The target is an ETS domain-containing protein from Hymenolepididae, possibly just one domain of it.

Target sequence: MTLNFWNSTPSTPTPPRKQQQSTSNNGSMIQLWQFLLNELNDPTARNYINWTGVEGEFKLKDPSEVARRWGLKKNKPKMNYEKLSRGLRYYYDKNILRKVTGKRYVYCFTNNIMRNLTGRFREPTSSNTS

Starting binder: SEELRRRLRSLYAQLEYYMNLYAELVKNGASPEDIRIVYTIVIDTALQILDVRMKLNGGSMFAEVEKAMDGGDDEQ

Modelled complex:
């Protein structure tokens, strides 16, 4: 069951290449969520951050290492997990993430992200069909 | 700004494309790794849209997250 139409068509629309051309990197402008997704997409990072197998759910398997690498990206050598976790709290206050109850260091991207943007993935709000 | 609005239109088109690709991969039983990769593109695109919409309203997700992480007194 391979998806062949990707292979036969130009499957790469030219995304805008907003490379970080202002590369002097005075304190790094990377967002915390971008960093997390990049690490989750990197197979060499599996020992300290990985998906759990439930859609959108990931675990910080080594929170100190994740925080250390985040600190390197931000040029903040005193970064630690306590500080990083405050940034994660902002995200679940905004319904970008939720903390998985009862599971330490486990977070989940919410479907609310797409629901707020397209109105498409909002199956929990369609509760009124009799 | 018009640059932000142009970027927003491009991001919405990108979101629709990758949401459809994600749905096709799931429907056709693609490998979990392929599904995971496209899922991260969908999430990344969606969060970029949210960030641009905050900027259009005079906000900054970057600044709010920075403030949250620095809000504690840690010898900064």
């Amino acid at each position: 069951m391979t998806l062949n139409f990707w292979n036969s068509t130009p499957s790469t629309p030219t995304p805008p290449r907003k490379q970080q051309q202002s590369t002097s990197n005075n304190g790094s402008m990377i967002q915390l969520w971008q960093f997390l997704l990049n690490e989750l997409n990197d197979p060499t990072a599996r020992n300290y951050i990985n998906w759990t197998g439930v859609e959108g759910e990931f675990k910080l398997k080594d929170p100190s290492e994740v925080a250390r690498r985040w600190g390197l990206k931000k040029n903040k050598p005193k970064m630690n997990y306590e500080k990083l976790s405050r940034g994660l709290r902002y995200y679940y206050d905004k319904n970008i993430l939720r903390k998985v109850t009862g599971k330490r260091y486990v977070y989940c991207f919410t479907n609310n992200i797409m629901r707020n943007l397209t109105g498409r993935f909002r199956e929990p709000t369609s509760s009124n069909t009799s | 700004s018009e640059e932000l609005r142009r970027r927003l239109r491009s991001l919405y088109a990108q979101l629709e494309y990758y949401m459809n690709l994600y749905a096709e991969l799931v429907k056709n039983g693609a490998s979990p790794e392929d599904i995971r990769i496209v899922y991260t593109i969908v999430i990344d695109t969606a969060l970029q849209i949210l960030d641009v919409r905050m900027k259009l309203n005079g906000g900054s997700m970057f600044a709010e997250v920075e403030k949250a992480m620095d809000g504690g007194d840690d010898e900064q």

Every structure and effect on binding here is computed by a prediction model, not measured.

Trial 1 makes the swaps p.Ile37Val, p.Ile43Thr, p.Arg53Gln and p.Phe62Leu. Predicted binding is sharply reduced, and no reliable binding arrangement emerges. In the starting design, Ile43 on helix 2 rests against target Leu37, Phe109 and Met114, and Phe62 on helix 3 covers target Met29 to Gln31. Shrinking both may remove too much hydrophobic surface.

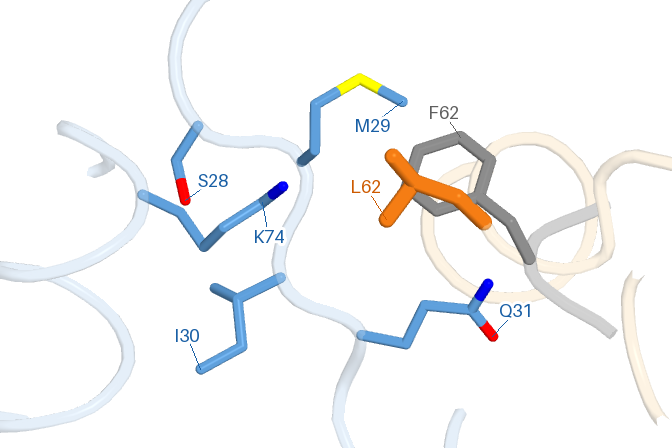
p.Phe62Leu near target Met29, Ile30 and Gln31, with the old side chain gray, the new one orange and target residues blue. Each close-up shows one of several predicted models, with close polar atoms joined by dashes; a bond that most other predictions lack is treated as absent in the text.

Trial 2 tries p.Leu15Asn, p.Met54Lys, p.Glu66Tyr and p.Ala68Arg. The modelled interface deteriorates badly. On helix 1, polar Asn15 only grazes target Leu117, which leucine had packed against. Tyr66 gives up salt bridges to target Lys74 and Lys76, and the binder shifts. New bonds, including Arg68's to target Asp93, apparently cannot compensate.

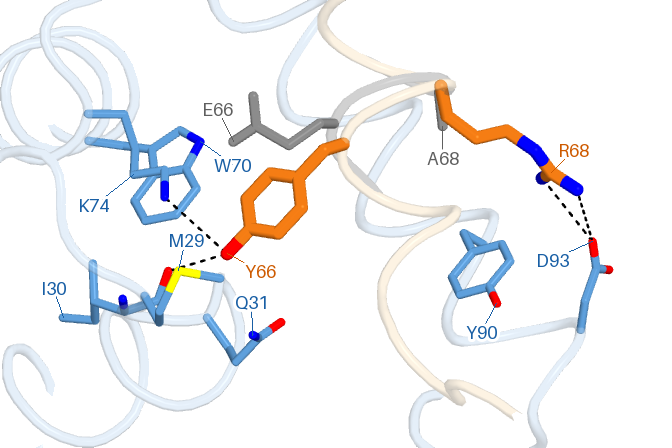
p.Glu66Tyr and p.Ala68Arg with target Gln31, Lys74 and Asp93.

Trial 3 brings p.Met19Ala, p.Ala23Glu, p.Phe62Ala and p.Met69Glu. Predicted binding is improved, and this becomes the working design. The binder resettles with Ala19 against target Arg120 and Phe121, while Glu16, Asn20 and the new Glu23 all bond to that arginine. On helix 3, Ala62 keeps its backbone hydrogen bond to target Gln31, and Glu69 hydrogen-bonds to target Trp70, where methionine only packed. These polar links plausibly help, though no swap is tested alone.

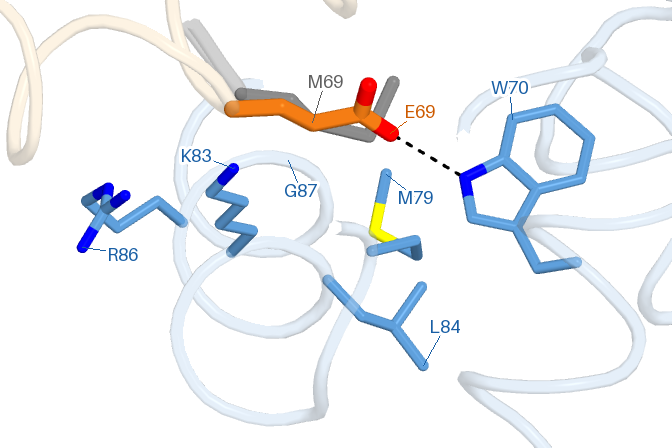
p.Met69Glu among target Trp70, Met79, Lys83 and Arg86.

With p.Asn20Asp, p.Ile43Leu, p.Leu47Ile and p.Glu64Ala in trial 4, predicted binding is essentially unchanged, so the working design stays. Asp20 turns a hydrogen bond to target Arg120 into a salt bridge. Leu43 and Ile47 keep their hydrophobic partners and add target Leu37 and Ile113 respectively, suggesting that similar-sized side chains are interchangeable here.

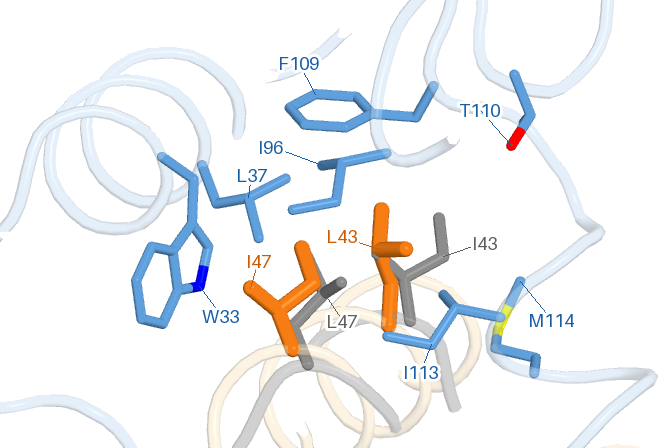
p.Ile43Leu and p.Leu47Ile beside target Trp33, Leu37 and Ile113.

Trial 5 combines p.Arg36Tyr, p.Ile41Trp, p.Leu50His and p.Asp51Glu, all on helix 2, and is disfavored by the calculation. Tyr36 still lies on target Trp51, but Trp41 moves from target Phe5 to Arg17 and the binder shifts. The longer Glu51 loses its hydrogen bond to target Gln31, as does the Ala62 backbone, which may explain the cost.

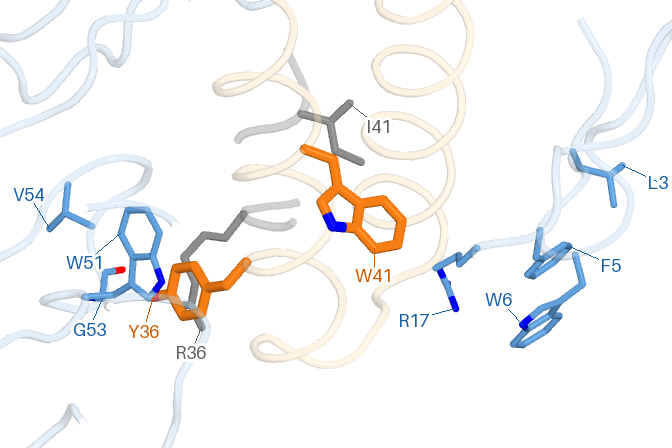
p.Ile41Trp and p.Arg36Tyr near target Phe5, Arg17 and Trp51.

Trial 6 introduces p.Glu23Ala, p.Arg36Ile, p.Glu66Trp and p.Glu69Arg. Predicted binding is greatly reduced. Ala23 and Trp66 forfeit salt bridges to target Arg120 and Lys76, and Arg69 loses the bond to target Trp70. Removing three acids probably suits these positively charged surfaces poorly.

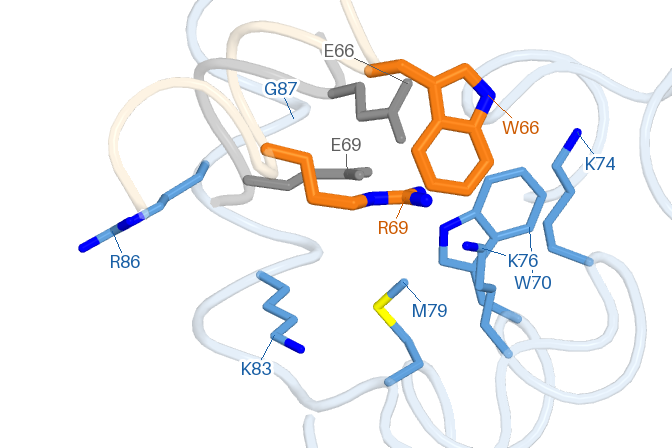
p.Glu69Arg and p.Glu66Trp with target Trp70, Lys76 and Lys83.

In trial 7, p.Glu16Asp, p.Ala19Gly, p.Ile49Leu and p.Ala62Arg leave predicted binding about the same. The shorter Asp16 and Gly19 only brush target Arg120, while Leu49 still meets target Leu117. Arg62 gains a hydrogen bond to the target's Ser28 backbone but approaches its like-charged Lys74, so gains and losses may cancel.

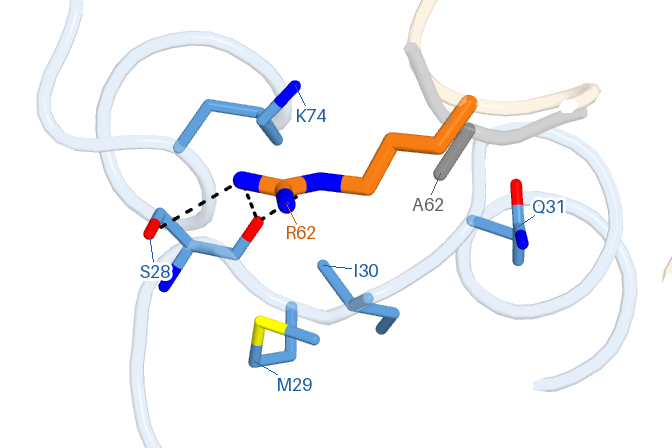
p.Ala62Arg near target Ser28, Gln31 and Lys74.

Trial 8 tests p.Glu16Asn, p.Tyr22Leu, p.Leu47Phe and p.Ile49Lys, and the modelled interface deteriorates. Phe47 reaches additional target aromatics, Tyr91 and Phe109. However, Asn16 and Leu22 lose bonds to target Arg120 and Glu55, and charged Lys49 abandons the greasy target Leu117. Those losses seem to outweigh the extra packing.

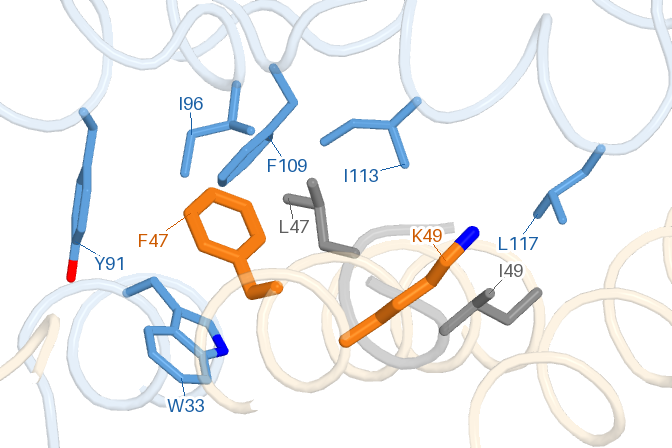
p.Leu47Phe and p.Ile49Lys with target Tyr91, Phe109 and Leu117.

Trial 9 applies p.Tyr39Asn, p.Ala46Ile, p.Ala68Glu and p.Glu69Leu. The calculation strongly disfavors them and finds no dependable placement for the binder. Tyr39 on helix 2 had spanned target Glu55, Gly56, Met114 and Phe121, a reach asparagine lacks. Larger residues at 46 and 68 might also crowd the interface, but this is conjecture.

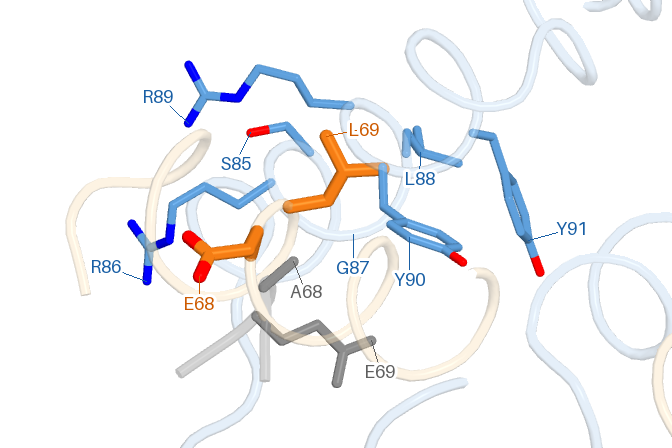
p.Glu69Leu and p.Ala68Glu, laid onto the earlier design's pose, near target Arg86, Gly87 and Tyr90.

After p.Tyr39Leu, p.Thr40Val, p.Ala62Leu and p.Glu69Gly in trial 10, predicted binding is reduced. Leu39 covers less surface than the aromatic ring and cannot hydrogen-bond to target Asn111. Val40 retains only target Trp51, and Gly69 only its backbone bond to target Arg86. The thinner packing is a likely cause.

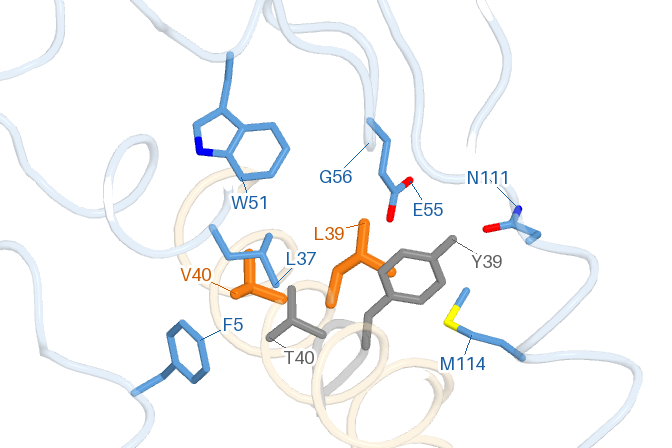
p.Tyr39Leu and p.Thr40Val beside target Trp51, Asn111 and Met114.

Trial 11 makes p.Ile37Val, p.Thr40Val, p.Glu64Arg and p.Glu69Arg. The modelled interface deteriorates severely. Arg64 packs against target Tyr90 as glutamate did, but Arg69 drops the bond to target Trp70 and sits near target Lys76. Charge repulsion would fit both trials that put arginine here.

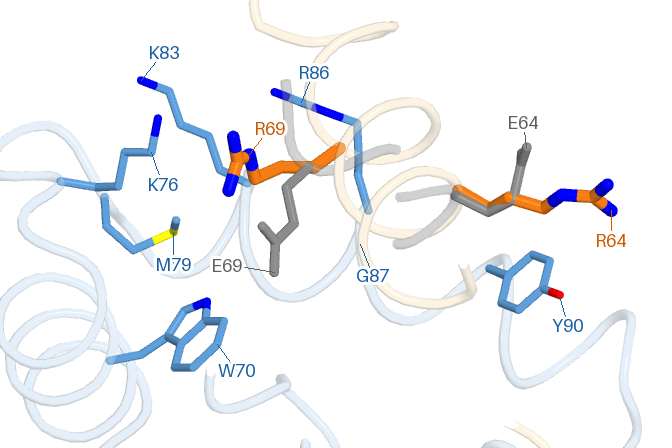
p.Glu69Arg and p.Glu64Arg near target Lys76, Lys83 and Tyr90.

Trial 12 uses p.Glu23Asp, p.Arg53Gln, p.Met54Gln and p.Glu69Asp, and predicted binding is steeply reduced. Asp23 keeps its salt bridge to target Arg120, and positions 53 and 54 had little contact to lose. The shorter Asp69 holds only target Lys83, releasing Trp70, Met79 and Arg86 as the binder shifts. Negative charge alone appears insufficient there.

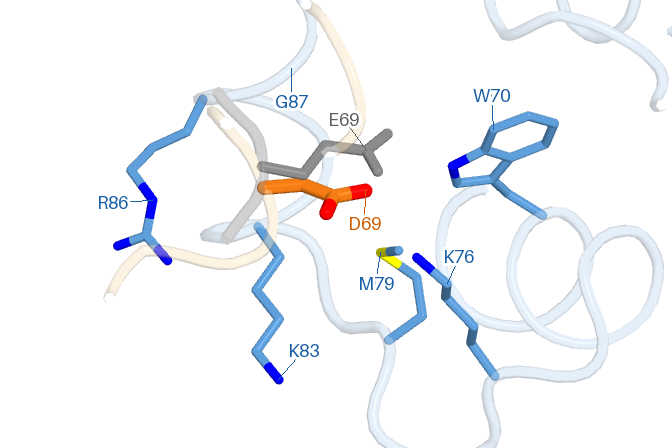
p.Glu69Asp with target Trp70, Met79, Lys83 and Arg86.

Trial 13, with p.Ala19Gly, p.Glu23Thr, p.Asp51Tyr and p.Ala62Met, is heavily disfavored by the calculation. Gly19 and Thr23 let go of target Arg120, while Tyr51 and Met62 both lose hydrogen bonds to target Gln31. Loosening two separate anchors together may be what displaces the binder.

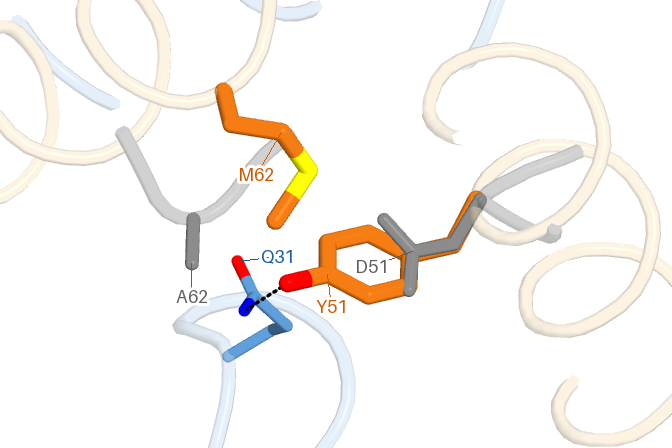
p.Asp51Tyr and p.Ala62Met near target Gln31, with the old binder laid onto the new pose.

Trial 14 changes helix 2 with p.Tyr39Trp, p.Thr40Val, p.Asp44Ser and p.Leu47Ile. The modelled interface improves, giving a new working design. Trp39's larger ring adds target Trp51 and Phe109 while preserving the hydrogen bond to Asn111. Val40 packs on target Leu37 and Trp51, Ile47 also reaches target Phe109, and Ser44 trades a hydrogen bond to target Trp33 for packing. Fuller coverage of this hydrophobic patch probably drives the gain, with the credit shared.

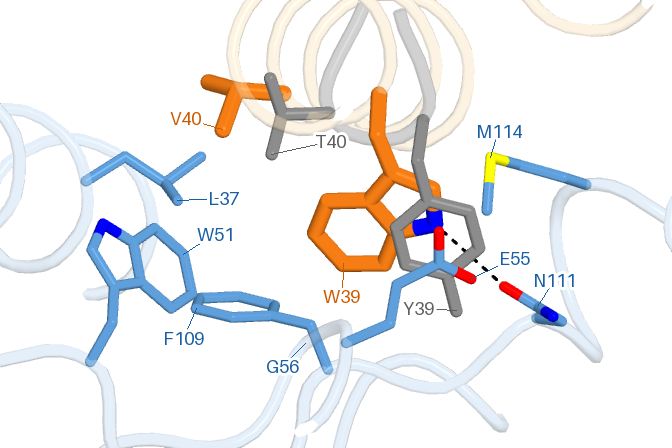
p.Tyr39Trp and p.Thr40Val against target Leu37, Trp51, Phe109 and Asn111.

Trial 15 tries p.Glu16Gln, p.Asp34Ala, p.Ile43Leu and p.Arg53Ile. Predicted binding is about level, and the working design stands. Neutral Gln16 still hydrogen-bonds to target Arg120, Leu43 again adds target Leu37, and positions 34 and 53 contribute little contact either way.

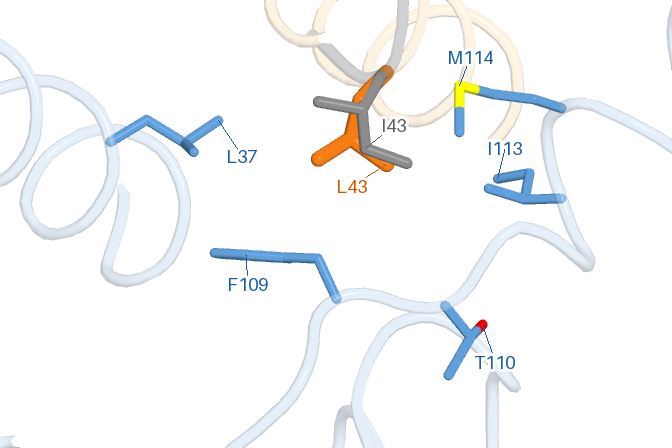
p.Ile43Leu beside target Leu37, Phe109 and Met114.

In trial 16, p.Glu16Ala, p.Glu23Arg, p.Arg53Lys and p.Ala62Ser leave predicted binding effectively unchanged. Both salt bridges to target Arg120 disappear, along with Asn20's hydrogen bond, and the binder shifts. The contacts do not explain this tolerance, but those bonds look dispensable in this design.

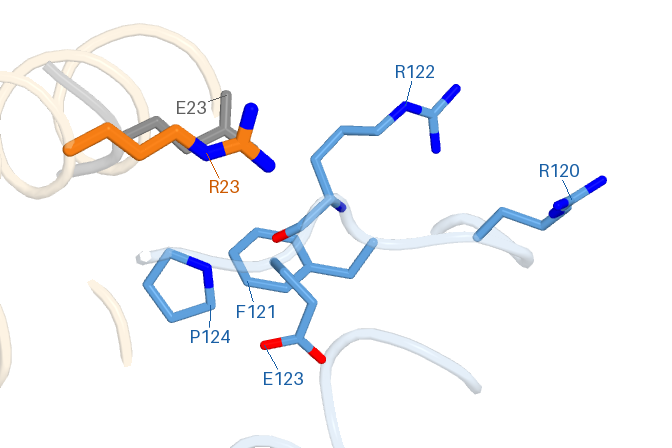
p.Glu23Arg near target Arg120 and Phe121.

Trial 17 combines p.Ile43Leu, p.Leu50Ile, p.Arg53Lys and p.Glu69Ile, with no clear change in predicted binding. Ile50 keeps target Ile113 but loses Ile96. Ile69 cannot hydrogen-bond to target Trp70, yet it packs on Met79, Lys83 and Gly87 and retains the backbone bond to Arg86. Good packing can apparently stand in for the acid.

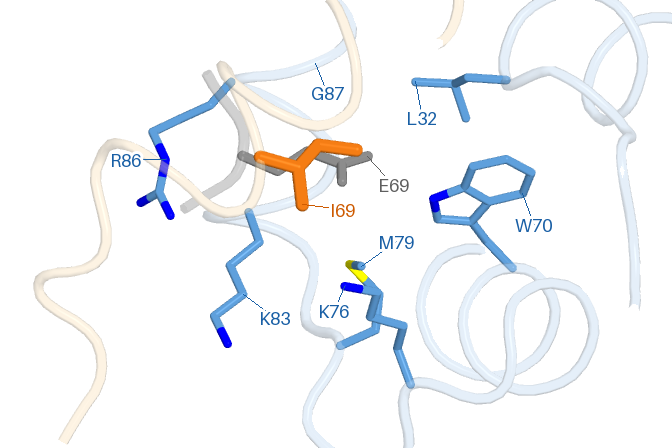
p.Glu69Ile among target Trp70, Met79, Lys83 and Gly87.

Trial 18 makes p.Ala13Tyr, p.Glu23Asp, p.Arg53Leu and p.Glu64Gln, and the calculation is indifferent. Tyr13 and Leu53 make no lasting contact, Gln64 stays on target Tyr90, and Asp23 still pairs with target Arg120. That hints that Asp23 was not the problem in trial 12.

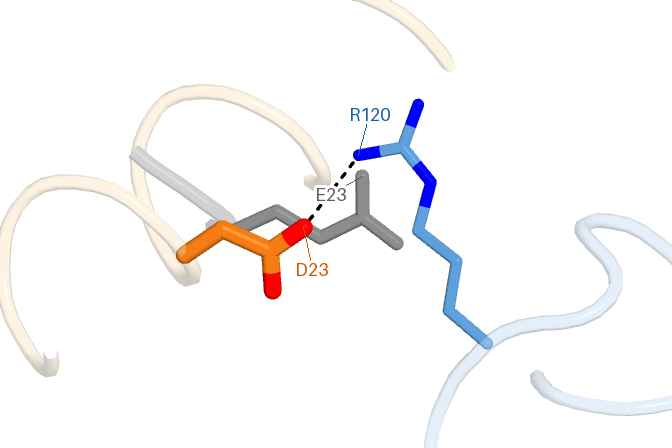
p.Glu23Asp with target Arg120.

Trial 19 introduces p.Ala19Ser, p.Ile47Tyr, p.Leu50Tyr and p.Glu64Trp. Predicted binding is drastically reduced. Tyr47 adds a hydrogen bond to the target's Ile96 backbone and Trp64 reaches target Lys94, but Tyr50 loses Ile96. The binder shifts, pulling Ala46 off target Ile113 and Val65 off target Gly87. Three new rings may be too bulky for a close fit.

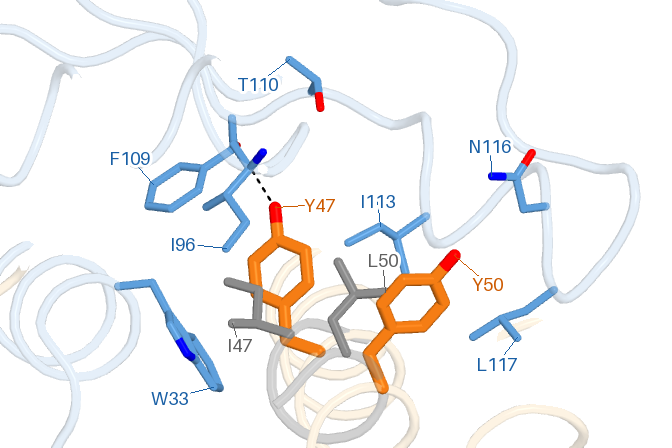
p.Ile47Tyr and p.Leu50Tyr near target Trp33, Ile96 and Ile113.

The best design overall comes from trial 14, carrying its swaps and those of trial 3: SEELRRRLRSLYAQLEYYANLYEELVKNGASPEDIRIVWVIVISTAIQILDVRMKLNGGSMAAEVEKAEDGGDDEQ

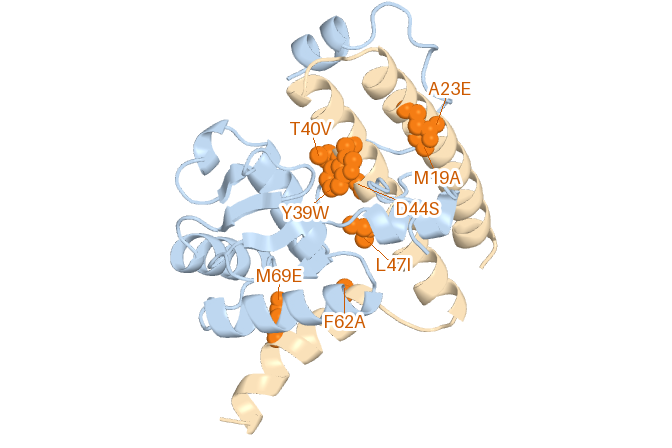
The final complex, with the target pale blue, the binder pale orange and side chains that differ from the start as orange spheres.

The predictions favor a hydrophobic helix 2 across target Trp33, Leu37, Trp51, Ile96, Phe109 and Met114. That means a large aromatic at binder position 39, preferably tryptophan, and medium aliphatic side chains at 43, 47, 49 and 50. On helix 1, they favor Leu15 against target Leu117, Ala19 beside Phe121 and Tyr22 bonding to Glu55, while acids facing Arg120 appear optional.

Elsewhere they favor Asp51 bonding to target Gln31, Val65 against target Tyr90 and Tyr91, and acids at 66, 70 and 73 facing target Lys76, Lys83 and Arg86. Position 69 does best with glutamate or isoleucine. Because swaps always came in groups, the warnings are tentative: avoid shrinking 39, putting aromatics at 66, placing arginine or a very short side chain at 69, and crowding 47 and 50 with rings.